# Fitting a nanobody to a DUF2384 protein

How do you cover a surface where oily side chains lie between charges of both signs? Burying hydrocarbon is usually favorable, but burying a charge without a partner is costly. A mostly helical site on a DUF2384 domain-containing protein from Chromatiales poses this problem.

Target: MTLAVATNNASKDKAMVLAKALFNAGRGLGLSQTLIGRIVGKNRSTITRSGVDPESQNGQLALLLVRCYRSLYALMDGNEEQMKHWMHTPNRHTGGIPAEQMLSVAGLVHVYDYLEAIRGKV

Starting nanobody: EVQLVESGGGLVQTGDSLRLSCAASGSVSISNGAAWFRQAPGKQRELVARVMSFFPTYYADFAKVRFTISRDTAKQTVYLQMSSLRPEDTAVYYCAVEELFERYWGQGTQVTVSS

A model of the two together, with the target as the first chain:
């Protein structure tokens, strides 16, 4: 296997790994696959078939969502009921309902920034 | 092998400026983003600033006015320009890069601000 082919396979593997992590995060946060596609800007069937390239803007949005999931998971000791509740409850620190805020790029980044800041303090 | 190497720290006086550098090498790339964290004695590590390719730069409240994060992707180097330094800025400063789901850390560079 040449270096170019090995590099191409590694990139494809990363895209598929990210897609799997993205859908797992969505499930844990109580977000449908359709809504996940809207957040990332790539429809569910395309994500399933082709993955999400981590180097693309769609992939960077997916990574932000996955990282939000992981931050919440750590903060709430893996209690998915609490995580889903947090996602759908108005939050004065983020300025809205996180699940609704995540529907725009600015809102997703804002929620991510908040979670990163409070994780760093803990 | 992944390496992040910070430099530029030191002992300075209140009001001084410093520029920290972080050189990335090996399989780690700053092209999608990088961050600076700091950890004061006895405290938790805290996010200072983060730059990302597709999204606005983040600054913690204490950093918004006095610090600027930047990067040179050709040199795989991220910078933190710090001005108007205060004794409470005394900390070990770490750069960080995320690859998929792993965060990589440098060894840190000490910044000490005397009153």

All structures and binding effects here come from computational prediction, not laboratory tests. Residues are numbered sequentially along each chain, without an antibody scheme. Each step edits the best design so far, initially the starting nanobody, and is compared with it.

## Step 1

Q: Which way does predicted binding move with R50Q+Y58N?

A: Sharply downward. In the binder's CDR2, R50 forms a salt bridge with target D113 and rests against Y112, while Y58 also touches D113. The variant cannot be placed reliably. Neutral, shorter amides plausibly lose both charge pairing and surface coverage. Both edits are dropped.

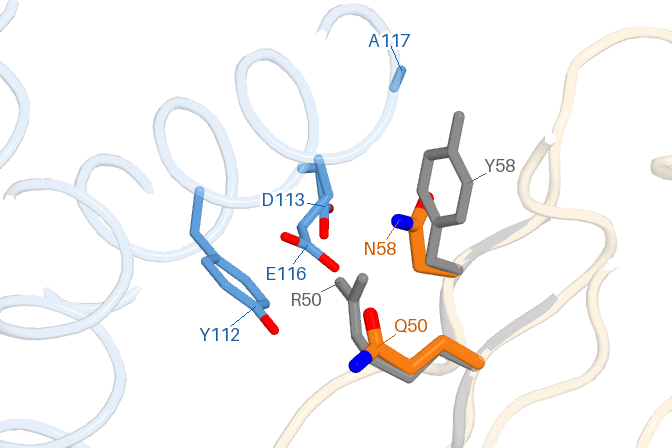
R50Q+Y58N is overlaid on the earlier pose near target Y112 and D113, with old side chains gray, new ones orange and target residues blue. Dashes in these pictures mark polar contacts in a single prediction; only those that persist from model to model count as bonds in the text.

## Step 2

Q: What would you expect from N32D+F55E?

A: Expect much weaker binding. Binder N32, in CDR1, hydrogen-bonds to target E55, and binder F55, in CDR2, lies against target Q60, L61, L64, V105 and V109. No dependable pose emerges. Putting one acid beside a glutamate and another on an oily patch could each be costly. Neither stays.

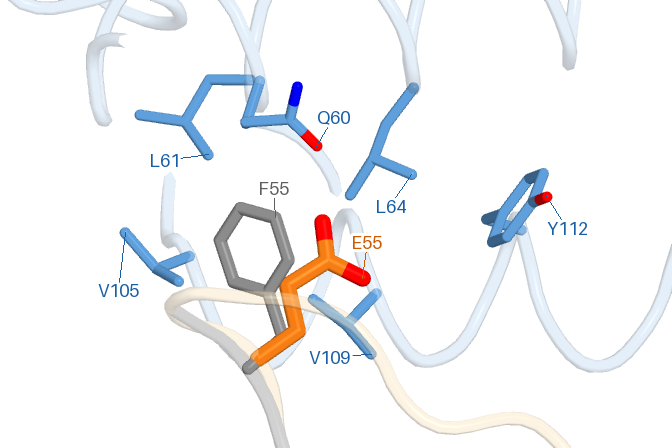
F55E is overlaid on the earlier pose near target L61, L64, V105 and V109.

## Step 3

Q: Pick the word for predicted binding with E98I+F101L: stronger or weaker?

A: Weaker, by far. In CDR3, binder E98 pairs with target R67, while binder F101 fills a hydrophobic patch formed by target V17, L18, A21, L63 and V66, beside R70. Isoleucine cannot form the salt bridge, and leucine offers less surface. The pose is too uncertain to assign blame, and both edits are discarded.

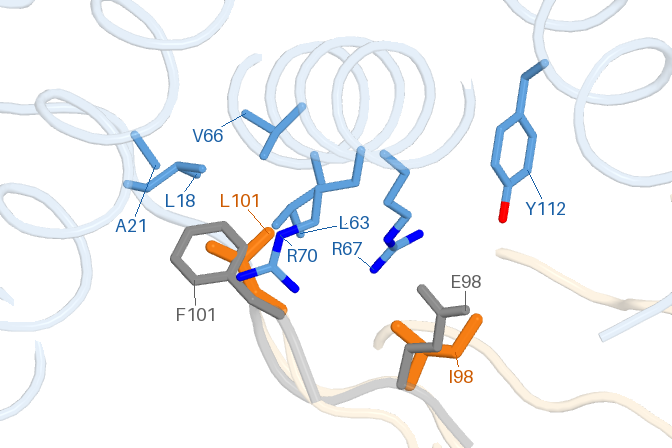
E98I+F101L is shown with target L18, L63, V66, R67 and R70.

## Step 4

Q: Is F54Y+F101L predicted to bind better, worse or the same?

A: About the same. In CDR2, binder Y54 keeps the phenylalanine's contacts with target S56, Q57 and Q60 and adds a hydrogen bond to the E55 backbone. Binder L101 retains only target V66 and the backbone hydrogen bond to R70. A gain may offset a loss, or both edits may be mild. The starting design stays.

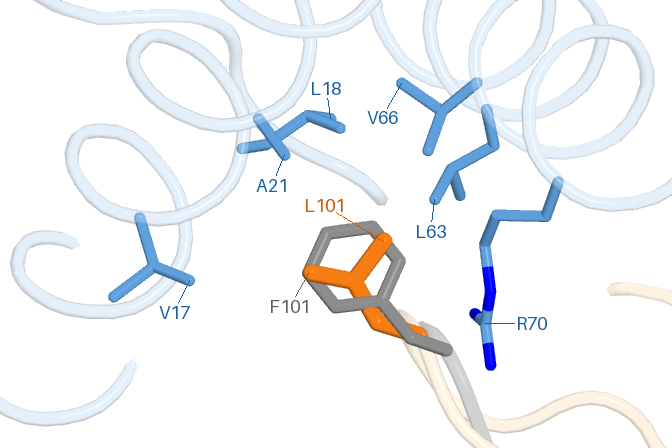
F101L is shown among target V17, L18, A21, L63, V66 and R70.

## Step 5

Q: Claim: M52L+P56G improves predicted binding. Agree or disagree?

A: Agree. In CDR2, binder L52 touches target Y112 as methionine did, and neither proline nor glycine at binder position 56 makes a steady contact. Binder F55 gains target Q57 and framework Q44 gains G120, while binder R50 stops resting against Y112. Glycine may let the loop settle differently, but the edits are not tested apart. Both carry forward.

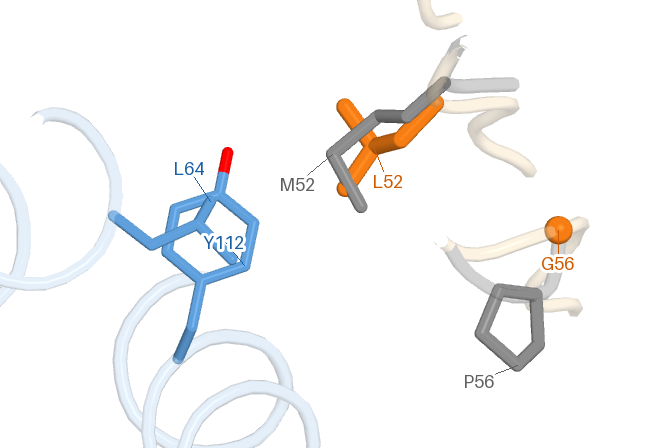
M52L+P56G is shown with target L64 and Y112.

## Step 6

Q: What does N32Q+E102D do to predicted binding?

A: Nothing notable. The longer amide at binder position 32 trades a hydrogen bond to target E55 for one to Q60, plausibly an even exchange. Neither acid at CDR3 position 102 contacts the target steadily. The step 5 design stays.

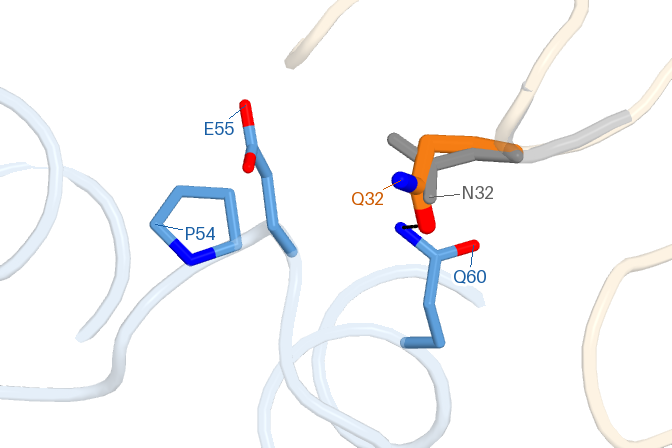
N32Q is shown with target P54, E55 and Q60.

## Step 7

Q: In which direction does F54V+F101Y move predicted binding?

A: Steeply downward. Binder V54 no longer reaches target S56. Binder Y101 keeps target L18, L63 and the hydrogen bond to R70 but loses V17, A21 and V66, and the pose shifts. The hydroxyl may suit this oily patch poorly, though losing the ring at binder position 54 could matter too. Neither edit is kept.

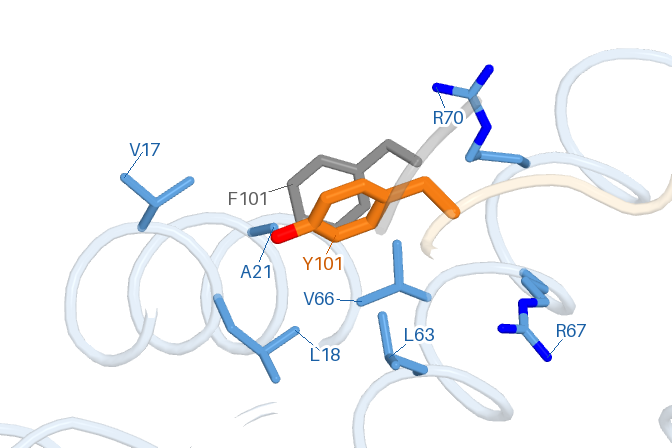
F101Y is shown near target L18, A21, L63, V66 and R70.

## Step 8

Q: What would you expect if F54Y+F101Q were applied?

A: Expect far weaker binding. Binder Y54 makes the same contacts as in step 4, but Q101 touches only target A21 and R70, and binder L100 loses its backbone hydrogen bond to target R67. Since Y54 is tolerated alongside leucine, the polar glutamine is the likelier cause, although the parent designs differ. The pair is dropped.

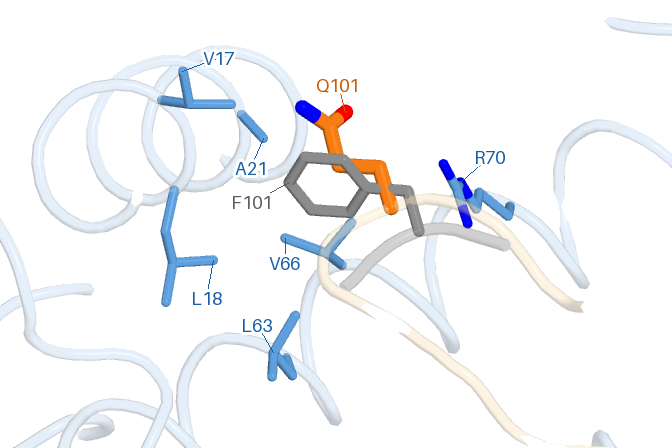
F101Q is shown near target L18, A21, V66 and R70.

## Step 9

Q: Stronger or weaker: which describes predicted binding with F54N+L100V?

A: Much weaker. Binder N54 keeps only target Q57, suggesting that a small amide cannot replace the ring's broad face. In CDR3, V100 merely grazes target P54 and L63 and lacks the backbone hydrogen bond to R67. Binder F101 also loses target V66. Either edit could be responsible, and neither stays.

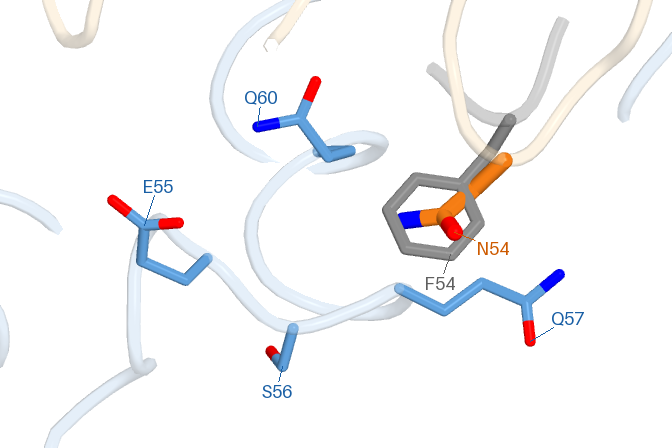
F54N is shown with target E55, S56, Q57 and Q60.

## Step 10

Q: Is the predicted binding of L52G+F101L better, worse or the same?

A: Far worse. Glycine at binder position 52 gives up target Y112, and binder F55 loses target Q57. Binder L101 reaches target A21, V66 and R70 but misses V17, L18 and L63. F101L is tolerated in step 4, so suspicion falls on the missing side chain at 52, or on leucine lacking help from Y54. Both edits are discarded.

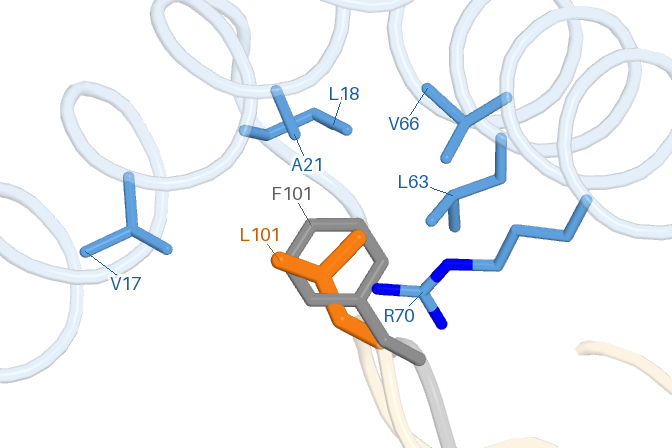
F101L is shown near target A21, L63, V66 and R70.

## Step 11

Q: Claim: E98V+F101K improves predicted binding. Agree or disagree?

A: Disagree; it is much worse, with no trustworthy pose. Binder E98 now pairs with target R67 and R119, which valine cannot do. Lysine at binder position 101 would bring a positive charge into the oily patch beside target R70. Both effects may contribute, and neither edit is kept.

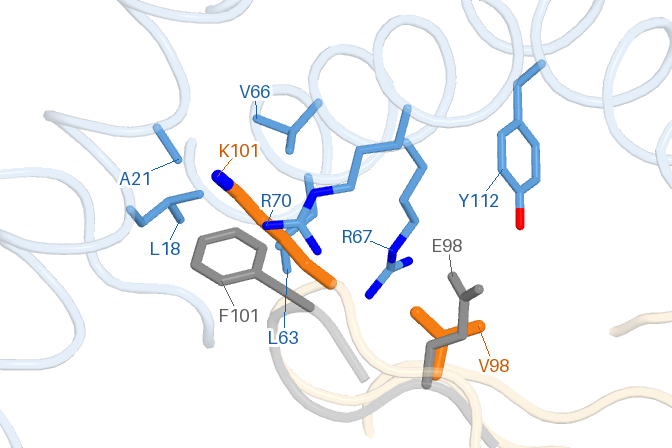
E98V+F101K is overlaid on the earlier pose near target L63, V66, R67 and R70.

## Step 12

Q: What does F54N+F55Y do to predicted binding?

A: It weakens it greatly. The pose shifts, leaving binder N54 without steady contact. Binder Y55 leaves target L61, L64, V105 and V109 for S56 and Q57, hydrogen-bonding to the Q57 backbone. That bond apparently cannot repay the lost hydrophobic contact, though N54 may share the blame. The step 5 design stays.

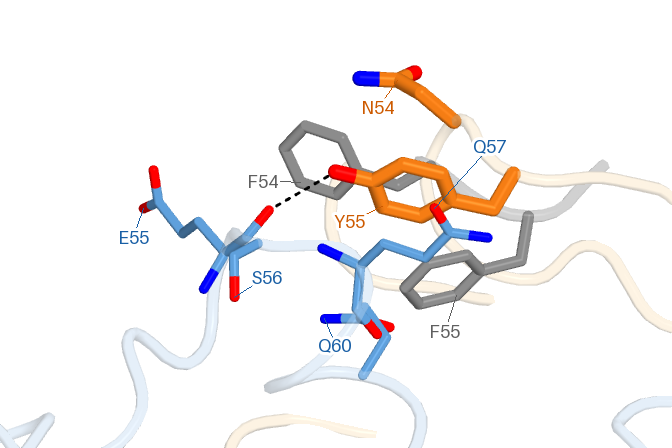
F54N+F55Y is shown near target S56, Q57 and Q60, with the old binder overlaid on the new pose.

## Step 13

Q: Which way does predicted binding move with N32Q+L100G?

A: Upward. Binder Q32 stays against target Q60 and hydrogen-bonds to R67 instead of E55. Binder G100 gives up target P54 but keeps the backbone hydrogen bond to R67. The pose shifts, bringing framework F37 against target E116 and A117, and Q44 against I118, while binder F55 loses target Q60.

N32Q brings no gain alongside E102D in step 6, so glycine may supply the room or flexibility for this arrangement, though neither edit is isolated. Both carry forward.

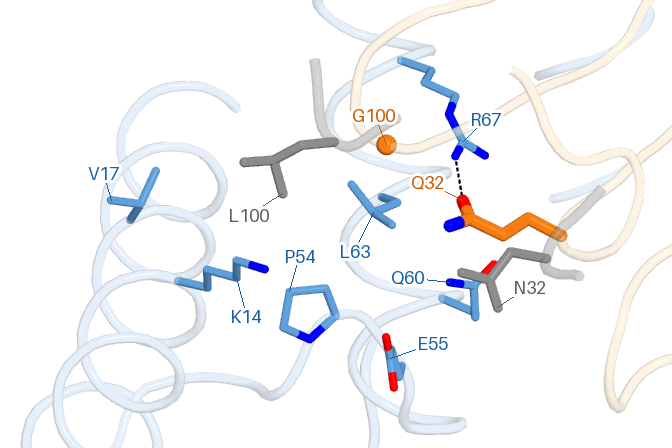
N32Q+L100G is shown with target P54, E55, Q60 and R67.

## Step 14

Q: What would you expect from F55I+E98F?

A: Expect much weaker binding. Binder F55 now touches target Q57, L61 and V105, while binder E98 lies against target R67 and hydrogen-bonds to Y112. The variant has no reliable placement. Isoleucine may fit the ring's space poorly, and phenylalanine cannot supply the acid's polar interactions. Both edits are dropped.

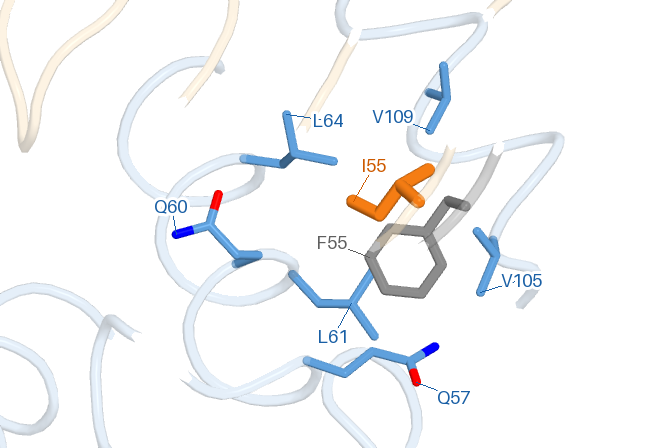
F55I is shown near target Q57, L61, L64 and V105.

## Step 15

Q: Pick the word for predicted binding with Q32M+L52Y: stronger or weaker?

A: Weaker. Binder M32 touches target E55 and Q60 but loses the hydrogen bond to R67. Binder Y52 adds target L64 to leucine's contact with V109, while framework R45 loses its hydrogen bond to the target A117 backbone. The added contact seems not to repay the lost bonds. Neither edit stays.

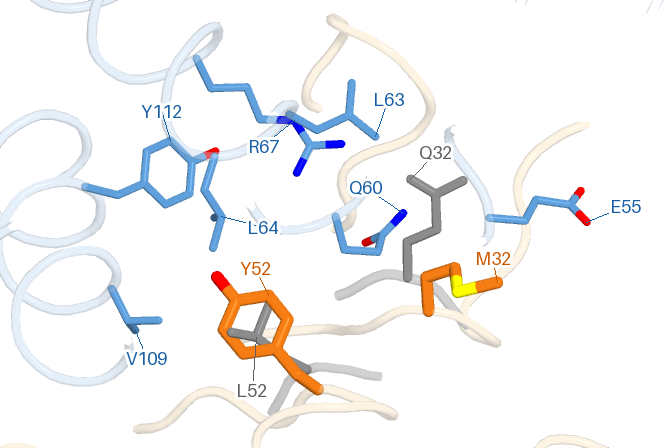
Q32M+L52Y is shown with target E55, Q60, L64, R67 and V109.

## Step 16

Q: Is S53K+R103P predicted to bind better, worse or the same?

A: Far worse. In CDR2, binder S53 only brushes target Q60, and lysine finds no steady partner. In CDR3, proline removes binder R103's salt bridge with target E116 and may distort the loop. The pose shifts, undoing the binder's Q32 bond to target R67 and its F37 contacts. R103P is the likelier cause, though it is not tested alone. Both edits are discarded.

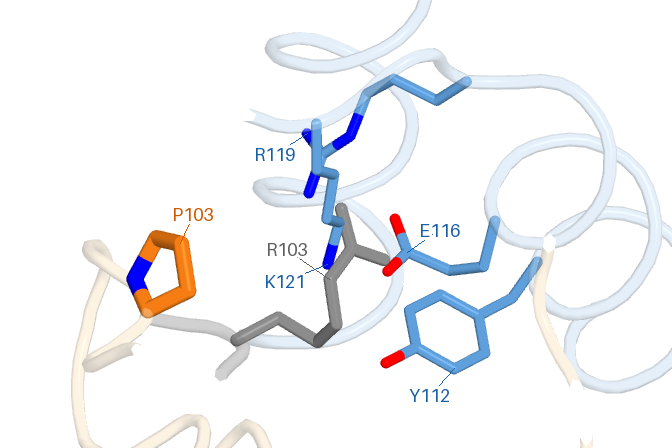
R103P is shown with target Y112, E116, R119 and K121.

## What this target wants

The best design overall comes from step 13. It carries N32Q+M52L+P56G+L100G, has a confidently modelled interface and is predicted to bind far better than the start.

Final nanobody: EVQLVESGGGLVQTGDSLRLSCAASGSVSISQGAAWFRQAPGKQRELVARVLSFFGTYYADFAKVRFTISRDTAKQTVYLQMSSLRPEDTAVYYCAVEEGFERYWGQGTQVTVSS

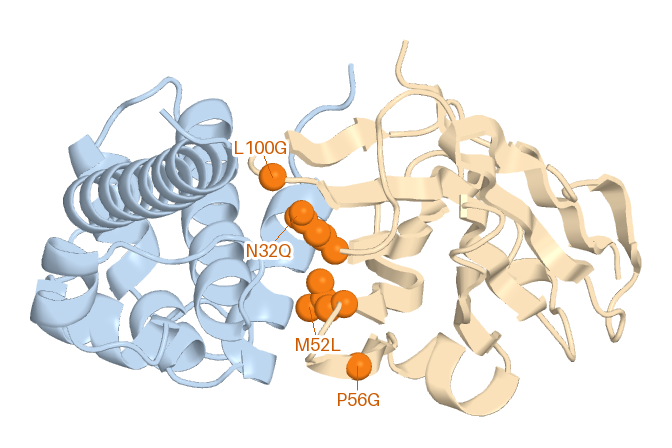
The final complex shows the target in pale blue, the binder in pale orange and the side chains that differ from the start as orange spheres.

Because the edits come in pairs, single-position preferences are inferences. The predictions favor phenylalanine at binder 101 against target L18, A21, L63 and V66, with leucine tolerated in one pairing. They also favor phenylalanine at binder 55 against target L61 and V105, an aromatic ring at binder 54 over target S56, Q57 and Q60, and leucine at binder 52 beside target V109.

Around these, they favor matching polar partners: binder R50 with target D113, binder R103 with target E116, and binder E98 and Q32 near target R67. Glycines at binder 56 and 100 accompany the gains, and framework F37, Q44, R45 and L47 extend the final interface across the target's C-terminal region.

The predictions argue against polar or charged groups at binder 55 and 101, small side chains at 52 and 54, and removing the charges at 50, 98 and 103.